Designing a minibinder for the Mycobacterium bovis protein Mb1584

Trp14 presents a broad aromatic ring at this site on the target, Mb1584, a putative F420H(2)-dependent quinone reductase. The target's Pro11 and Leu12 add nonpolar surface beside it, while its Arg16, Lys47, Lys50 and Arg52 supply positive charge.

Target sequence: MPLSGEYAPSPLDWSREQADTYMKSGGTEGTQLQGKPVILLTTVGAKTGKLRKTPLMRVEHDGQYAIVASLGGAPKNPVWYHNVVKNPRVELQDGTVTGDYDAREVFGDEKAIWWQRAVAVWPDYASYQTKTDRQIPVFVLTPVRAGG

Starting binder, 93 residues: QNIDDEPYPITYEEFMKFFDGDSEGVRKAAERFWKEQGLKKEGAIITRKQLRELLRNTAREAADLSDDEIEQNAEIVAYYLKNGKKEVYKYHI

Computed backbone of the complex, before any changes:
């Protein structure tokens, strides 16, 4: 089932403009950061139950995606990390294509593989990891089958 | 030194741009906040504490934000004010 609920954009959230552009253009605008492709993640707010939209770097391999909870190396995980932990059913828009995915946090060797793919797309992730003592979480998103 | 007292220079025009696309209620709450703080339109200094108070007040008007979302947004805005738009994207990536 598609993710549903009230979309409640946050005040003073500059990413809201990019998220709105991405969403309202149907994925034809707002889809890049510094020439690198961006996806639009929709999560259910862990405390509010409302939909939150977050643009993130596109890290894709064989129909699966990784989302990286870097928050630029800040000392705490981004709020969307907690949203995904509580409700792992997420929506991902990749350009003009939108689908539902189940998120699974990865660890160990599997995390190392996806981290390498993420750094290949956005090398600054390696720099972010040096700025914090937390181990930056990675989720792998697997498509949800329609009708199934 | 208390991080709540860190100064962030901003004009009224720059301040109101953060609310472009928000509801009229949210925009009115931001205008009231600016006036209640006694800030000059040509330029003002706001603190990290004032950013949190603003977000808390506007959340009551238009959107329910958790305390964690308020603190995260205040941190992102403070970072933007210190470093400009070129650096803010890393907080979402």
């Amino acid at each position: 089932m598609p993710l549903s609920g009230e979309y409640a954009p946050s005040p003073l959230d500059w990413s809201r403009e990019q998220a709105d552009t991405y969403m309202k253009s149907g994925g034809t605008e707002g889809t890049q950061l510094q020439g690198k492709p961006v996806i639009l993640l929709t999560t259910v707010g862990a405390k509010t139950g409302k939909l939150r939209k977050t643009p993130l770097m596109r890290v894709e391999h064989d129909g699966q995606y990784a989302i990286v909870a870097s928050l630029g190396g800040a000392p705490k995980n981004p709020v969307w990390y907690h949203n995904v932990v509580k409700n792992p059913r997420v929506e991902l828009q990749d350009g003009t294509v939108t689908g539902d995915y189940d998120a699974r946090e990865v660890f160990g060797d599997e995390k190392a593989i996806w981290w390498q793919r993420a750094v290949a797309v956005w090398p600054d992730y390696a720099s972010y990891q040096t700025k914090t003592d937390r181990q930056i979480p990675v989720f792998v998103l697997t498509p949800v089958r329609a009708g199934g | 030194q208390n991080i709540d007292d860190e100064p962030y220079p901003i004009t009224y025009e720059e301040f109101m741009k953060f609310f472009d696309g928000d509801s009229e209620g949210v925009r009115k709450a931001a205008e009231r906040f600016w006036k209640e703080q006694g800030l000059k339109k040509e330029g003002a200094i706001i603190t990290r504490k004032q950013l949190r108070e603003l977000l808390r007040n506007t959340a009551r008007e238009a959107a329910d934000l958790s305390d964690d979302e308020i603190e995260q947004n205040a941190e992102i805005v403070a970072y933007y004010l210190k470093n400009g738009k070129k650096e803010v994207y890393k907080y979402h990536i």

All structures and binding effects here are computed predictions, with no experimental measurements behind them. Each step is built on and compared with the running best, and edits carry forward only where stated.

Q: What does Y89E + K90E do in binder helix 5?

A: Computed binding goes down, and no reliable pose emerges. The binder's Tyr89 originally touches target Trp14, Leu33, Gln34 and Trp122, and its Lys90 meets target Gly72 and Tyr128. Glutamates probably suit this largely nonpolar surface poorly.

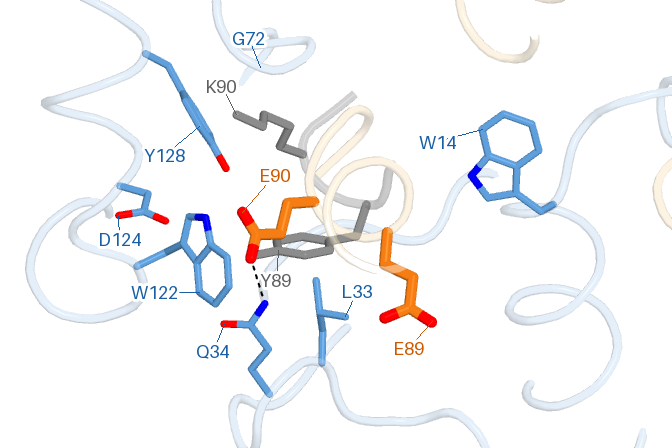
Y89E + K90E near target Trp14, Trp122 and Tyr128, with old side chains gray, new ones orange and target residues blue. Each close-up shows one of several predicted models, with close polar atoms joined by dashes; the text follows the consensus of the predictions, so the two can differ.

Q: What about V88M, next door?

A: Computed binding falls. The binder's valine rests against target Trp14, but the methionine variant cannot be placed with confidence, so contacts offer no explanation.

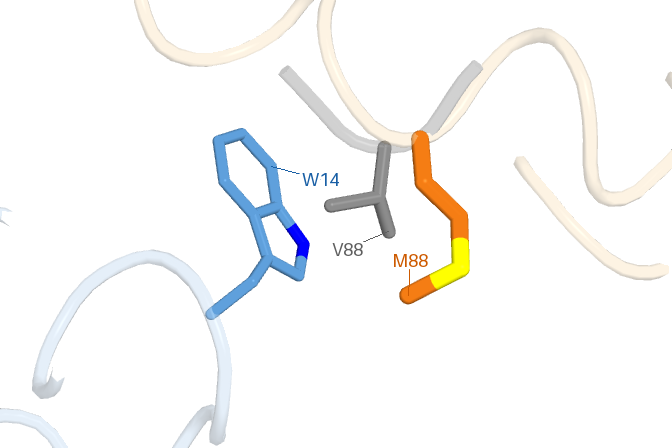
V88M beside target Trp14.

Q: How does D64N + L65M + E75V fare?

A: Computed binding holds about level. As the pose shifts, binder loop residue 64 trades its salt bridge to target Lys50 for a hydrogen bond. The methionine reaches target Leu12 as well as Pro11, and the valine finds no steady partner.

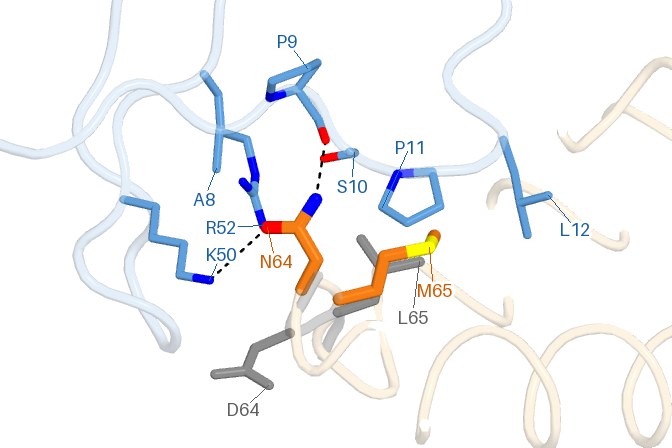
D64N + L65M near target Pro11, Leu12 and Lys50.

Q: What follows from H92T + I93V at the binder's tip?

A: Little changes in computed binding. Threonine gives up packing against target Trp14, while valine still meets target Leu33, Met57 and Trp122. The tip seems to tolerate smaller side chains.

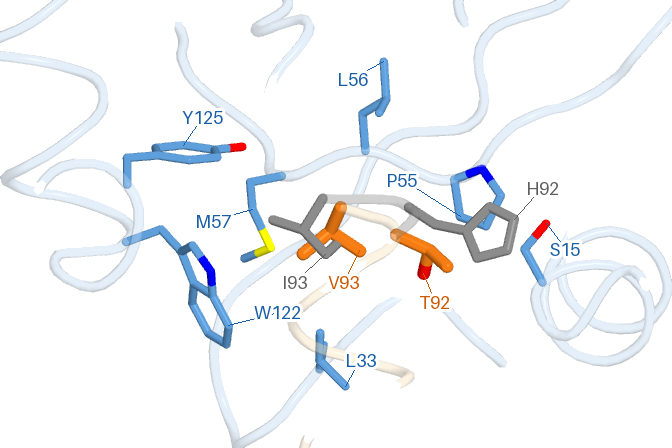
H92T + I93V near target Ser15, Leu33 and Met57.

Q: What happens with D22S + L55F?

A: Computed binding goes up slightly, and both edits carry forward. In a shifted pose, binder residue 22 exchanges a salt bridge with target Arg16 for a hydrogen bond to the target's Pro11 backbone. The phenylalanine in helix 3 covers target Pro11 as well as Leu12. Either edit could be responsible.

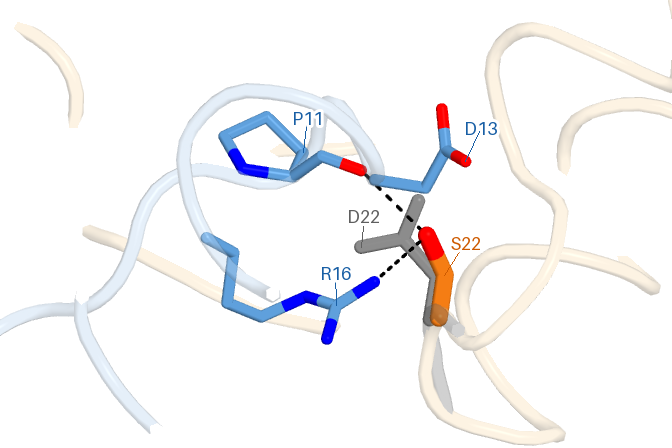
D22S near target Pro11 and Arg16, with the old binder laid onto the new pose.

Q: Where does G21S + V88F lead?

A: Computed binding stays about the same. Serine adds a hydrogen bond to target Asp13, and phenylalanine lies against target Leu12 and Trp14. Losses elsewhere, including binder Asp64's salt bridge, may offset these contacts.

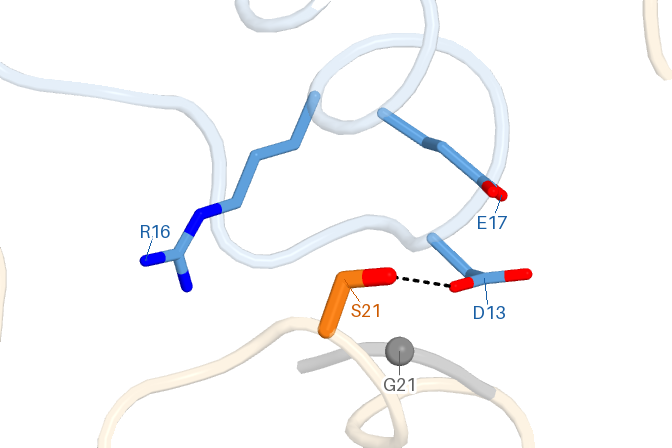
G21S near target Asp13 and Arg16.

Q: What does D20R + F55I + E87I do?

A: It lowers computed binding and leaves the pose uncertain. The edits remove an acid near target Asp13, another with no steady contact, and the ring covering target Pro11 and Leu12. Their effects cannot be separated.

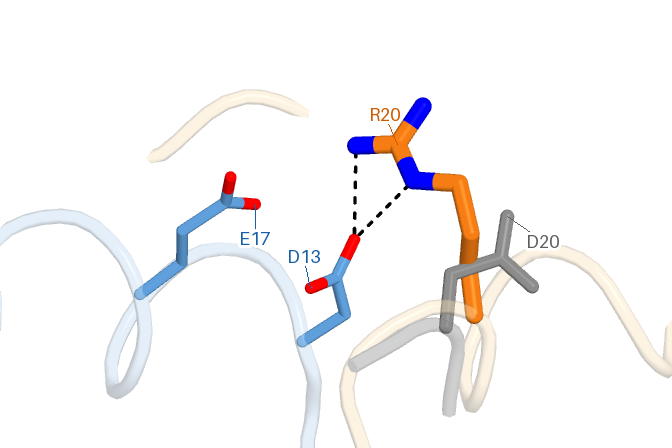
D20R near target Asp13 and Glu17.

Q: How about F19M + D64Y?

A: Computed binding drops, with no dependable pose. Binder Phe19 only grazes the target beforehand, whereas binder Asp64 pairs with target Lys50. Tyrosine cannot form that salt bridge, though earlier variants lose it without a net cost.

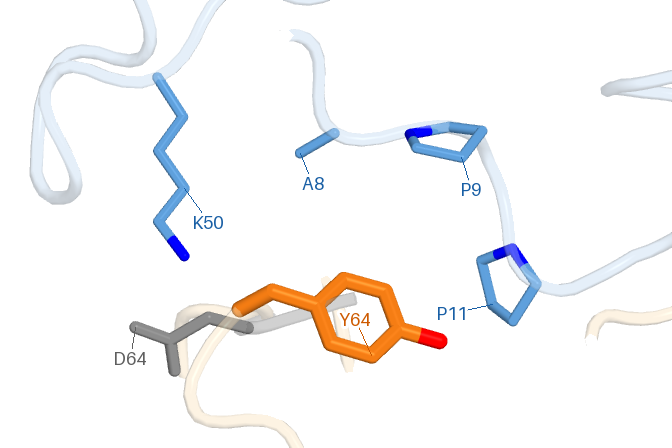
D64Y near target Pro9, Pro11 and Lys50.

Q: What comes of F18Y + L65M?

A: Computed binding goes down slightly. Binder residue 18, in helix 1, loses its backbone hydrogen bond to target Asp13, and binder Ser22 loses its bond to target Pro11. The methionine touches that proline just as leucine does.

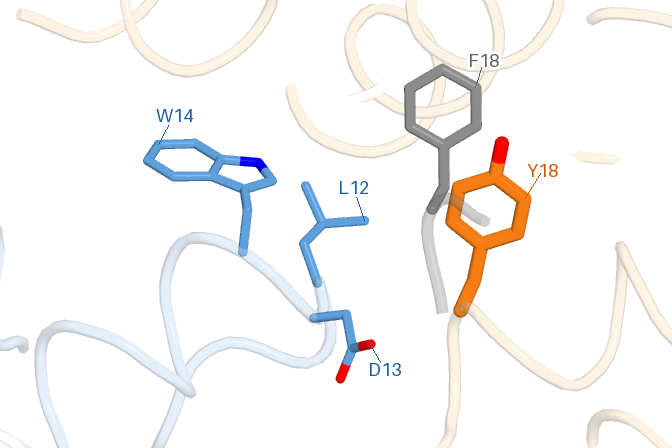
F18Y near target Leu12, Asp13 and Trp14.

Q: And F18L + Y79R?

A: Computed binding goes up, making this the running best. Leucine settles against target Trp14. In helix 4, arginine replaces a barely engaged tyrosine, hydrogen-bonds to the target's Gly72 backbone and touches its Ala74. Arginine's reach and hydrogen-bond donors plausibly suit that loop, but neither edit is tested alone.

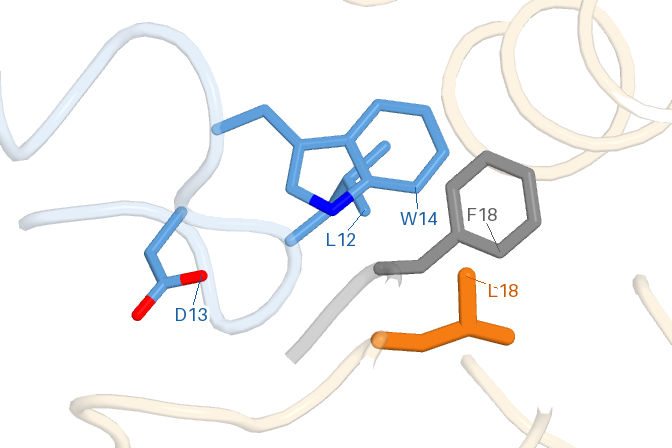
F18L near target Leu12, Asp13 and Trp14.

Q: What is the effect of A63V + Q72I + Y91H?

A: Computed binding falls sharply, and no trustworthy pose remains. Binder Gln72 normally touches target Leu71 and hydrogen-bonds to the target's Val79 backbone, a bond isoleucine's side chain cannot make. Replacing the tyrosine against target Ser15 and Leu33, or enlarging the alanine near target Pro11, may also matter.

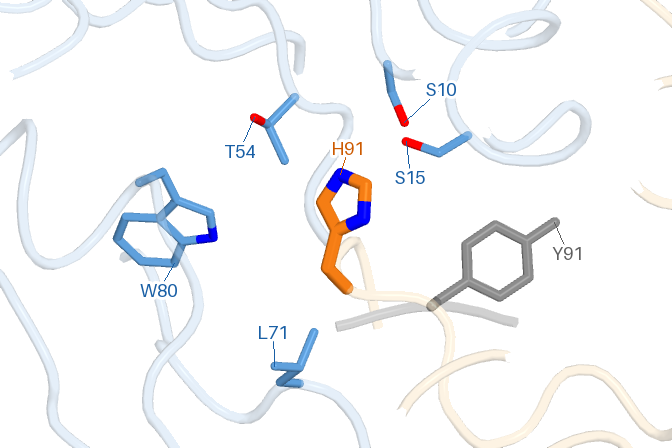
Y91H near target Ser15 and Leu71, with the old binder laid onto the new pose.

Q: How does F55I + V88L turn out?

A: Computed binding goes down. Isoleucine still touches target Leu12 and leucine reaches target Trp14, but the pose shifts. Binder Ser22 loses its hydrogen bond and binder Ile76 leaves target Trp14, which may outweigh the new packing.

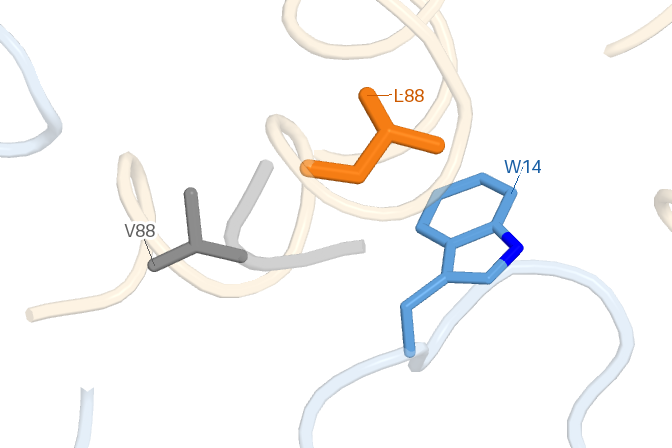
V88L beside target Trp14, with the old binder laid onto the new pose.

Q: What does R79Y + H92F bring?

A: The result is lower computed binding. Phenylalanine fits against target Trp14, Gln18, Leu33 and Pro55 in a shifted pose, but the restored tyrosine lacks arginine's contacts with target Gly72 and Ala74. Extra packing at the tip apparently does not cover the losses.

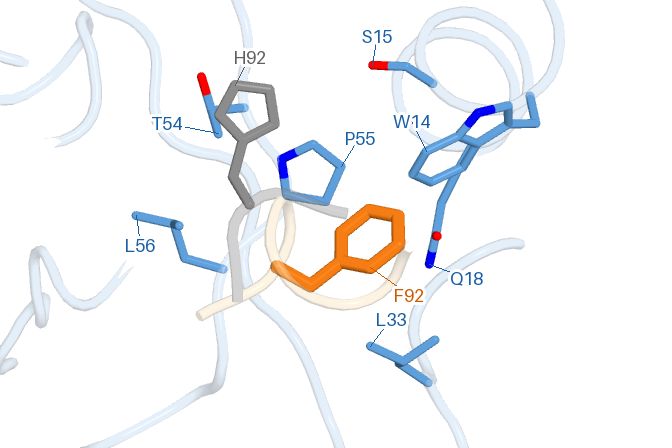
H92F near target Trp14, Gln18, Leu33 and Pro55.

Q: What about D20N + R79M + H92Y?

A: Computed binding is essentially unchanged. Methionine keeps contact with target Ala74 but lacks the bond to target Gly72. The asparagine's backbone bonds to target Arg16 and tyrosine meets target Ser15, perhaps compensating.

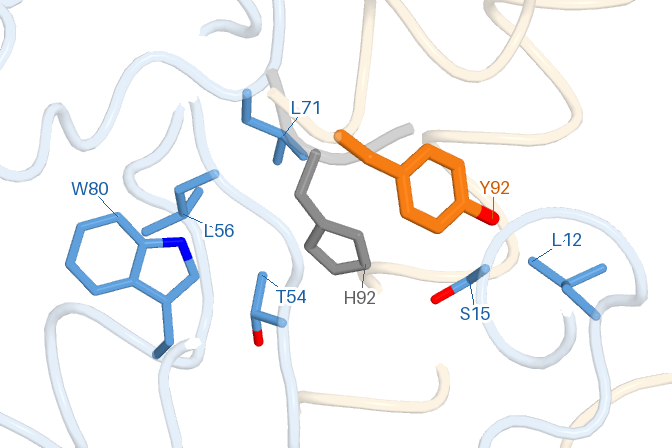
H92Y near target Ser15, Thr54 and Leu71.

Q: What happens with D68P + H92I + I93Y?

A: Computed binding rises, and all three edits are kept. Proline replaces a salt bridge to target Lys47 with packing, and binder residue 92 moves from target Thr54 and Leu71 onto Trp14. The terminal tyrosine gives up target Trp122 but lies against target Leu33 and Pro55 and hydrogen-bonds to target Gln18. A ring with a polar tip plausibly suits this mixed surface, though its share of the gain is unknown.

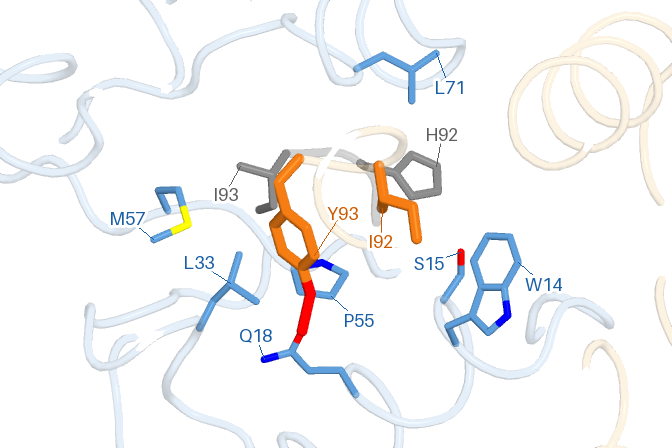
H92I + I93Y near target Trp14, Gln18, Leu33 and Pro55.

Q: How does R79Q + Y89H fare?

A: Computed binding barely moves. Histidine retains target Leu33 and Trp122, while glutamine loses arginine's hold on the target's Leu71, Gly72 and Ala74. A new backbone bond from binder Lys90 to target Gly72 may make up the difference.

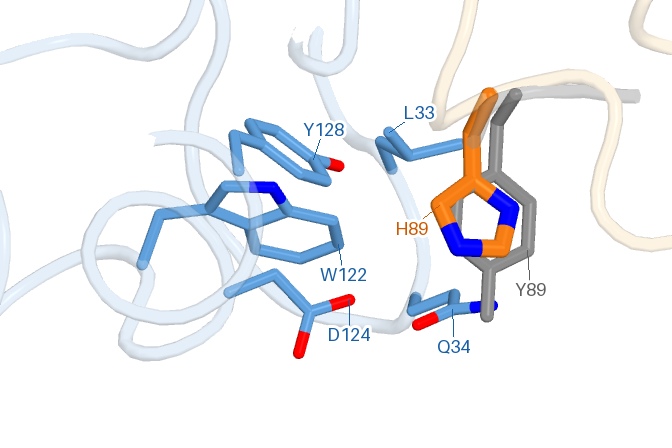
Y89H near target Leu33, Gln34 and Trp122.

Q: What does V88Y do?

A: Computed binding goes up, and this lone edit joins the running best. Like valine, tyrosine touches target Trp14, and elsewhere binder Ala62 and Ala63 gain contacts with target Pro11 and Ala8. A flat ring may suit tryptophan better than methionine or leucine does. Still, phenylalanine paired with G21S gives no gain, so a ring may not be enough.

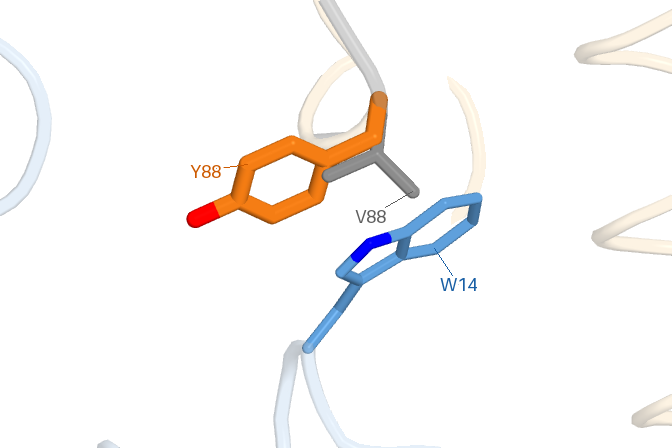
V88Y beside target Trp14.

Q: Where does S22E + Y80S + Y93W lead?

A: Computed binding goes down steeply. Glutamate gains a salt bridge to target Arg16 but gives up the hydrogen bond to target Pro11. Binder residues 80 and 18 both lose contact with target Trp14, and the new tryptophan packs broadly but lacks the bond to target Gln18. Any of these losses could contribute.

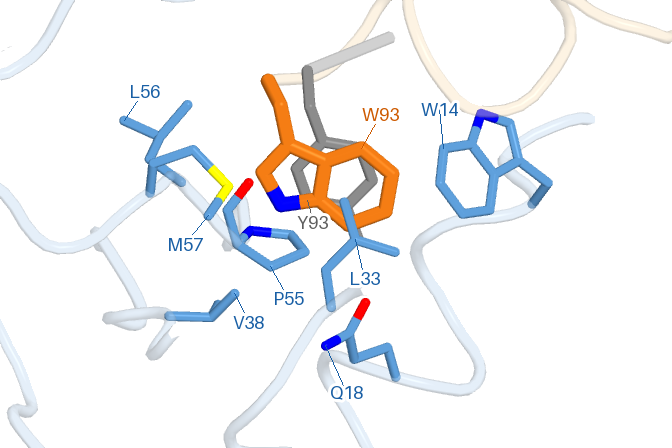
Y93W near target Trp14, Gln18, Leu33 and Met57.

The overall best design carries F18L + D22S + L55F + D68P + Y79R + V88Y + H92I + I93Y. Its computed binding is far above that of the start, and its interface is predicted with moderate confidence.

Final sequence: QNIDDEPYPITYEEFMKLFDGSSEGVRKAAERFWKEQGLKKEGAIITRKQLRELFRNTAREAADLSDPEIEQNAEIVARYLKNGKKEYYKYIY

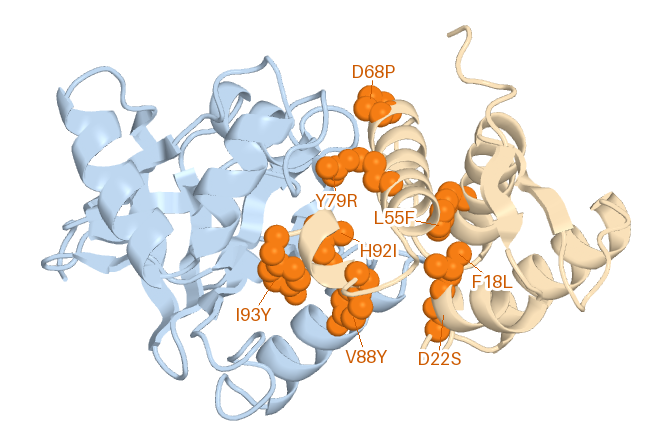
The whole final complex, with the target pale blue, the binder pale orange and side chains that differ from the start as orange spheres.

The predictions favor a binder that surrounds target Trp14 with nonpolar and aromatic side chains, here the binder's Leu18, Ile76, Tyr80, Tyr88 and Ile92. Only Tyr88 has a gain shown in isolation. Beside target Pro11 and Leu12, they favor phenylalanine at binder position 55 together with a small hydrogen-bond donor at 22.

Around this core, the favored side chains combine packing with hydrogen bonding: binder Gln72 at target Val79, binder Tyr93 at target Gln18, and binder Arg79 at target Gly72, although that arginine is replaceable in some combinations. Binder position 89 keeps a ring against target Leu33 and Trp122, and binder Glu69, never varied, pairs with target Arg52.

The predictions disfavor methionine at binder position 88 and, on evidence from combined edits, glutamates at 89 and 90, isoleucine at 55 or 72, and serine at 80. An added salt bridge or a bulkier side chain does not reliably raise computed binding when established contacts are lost along the way.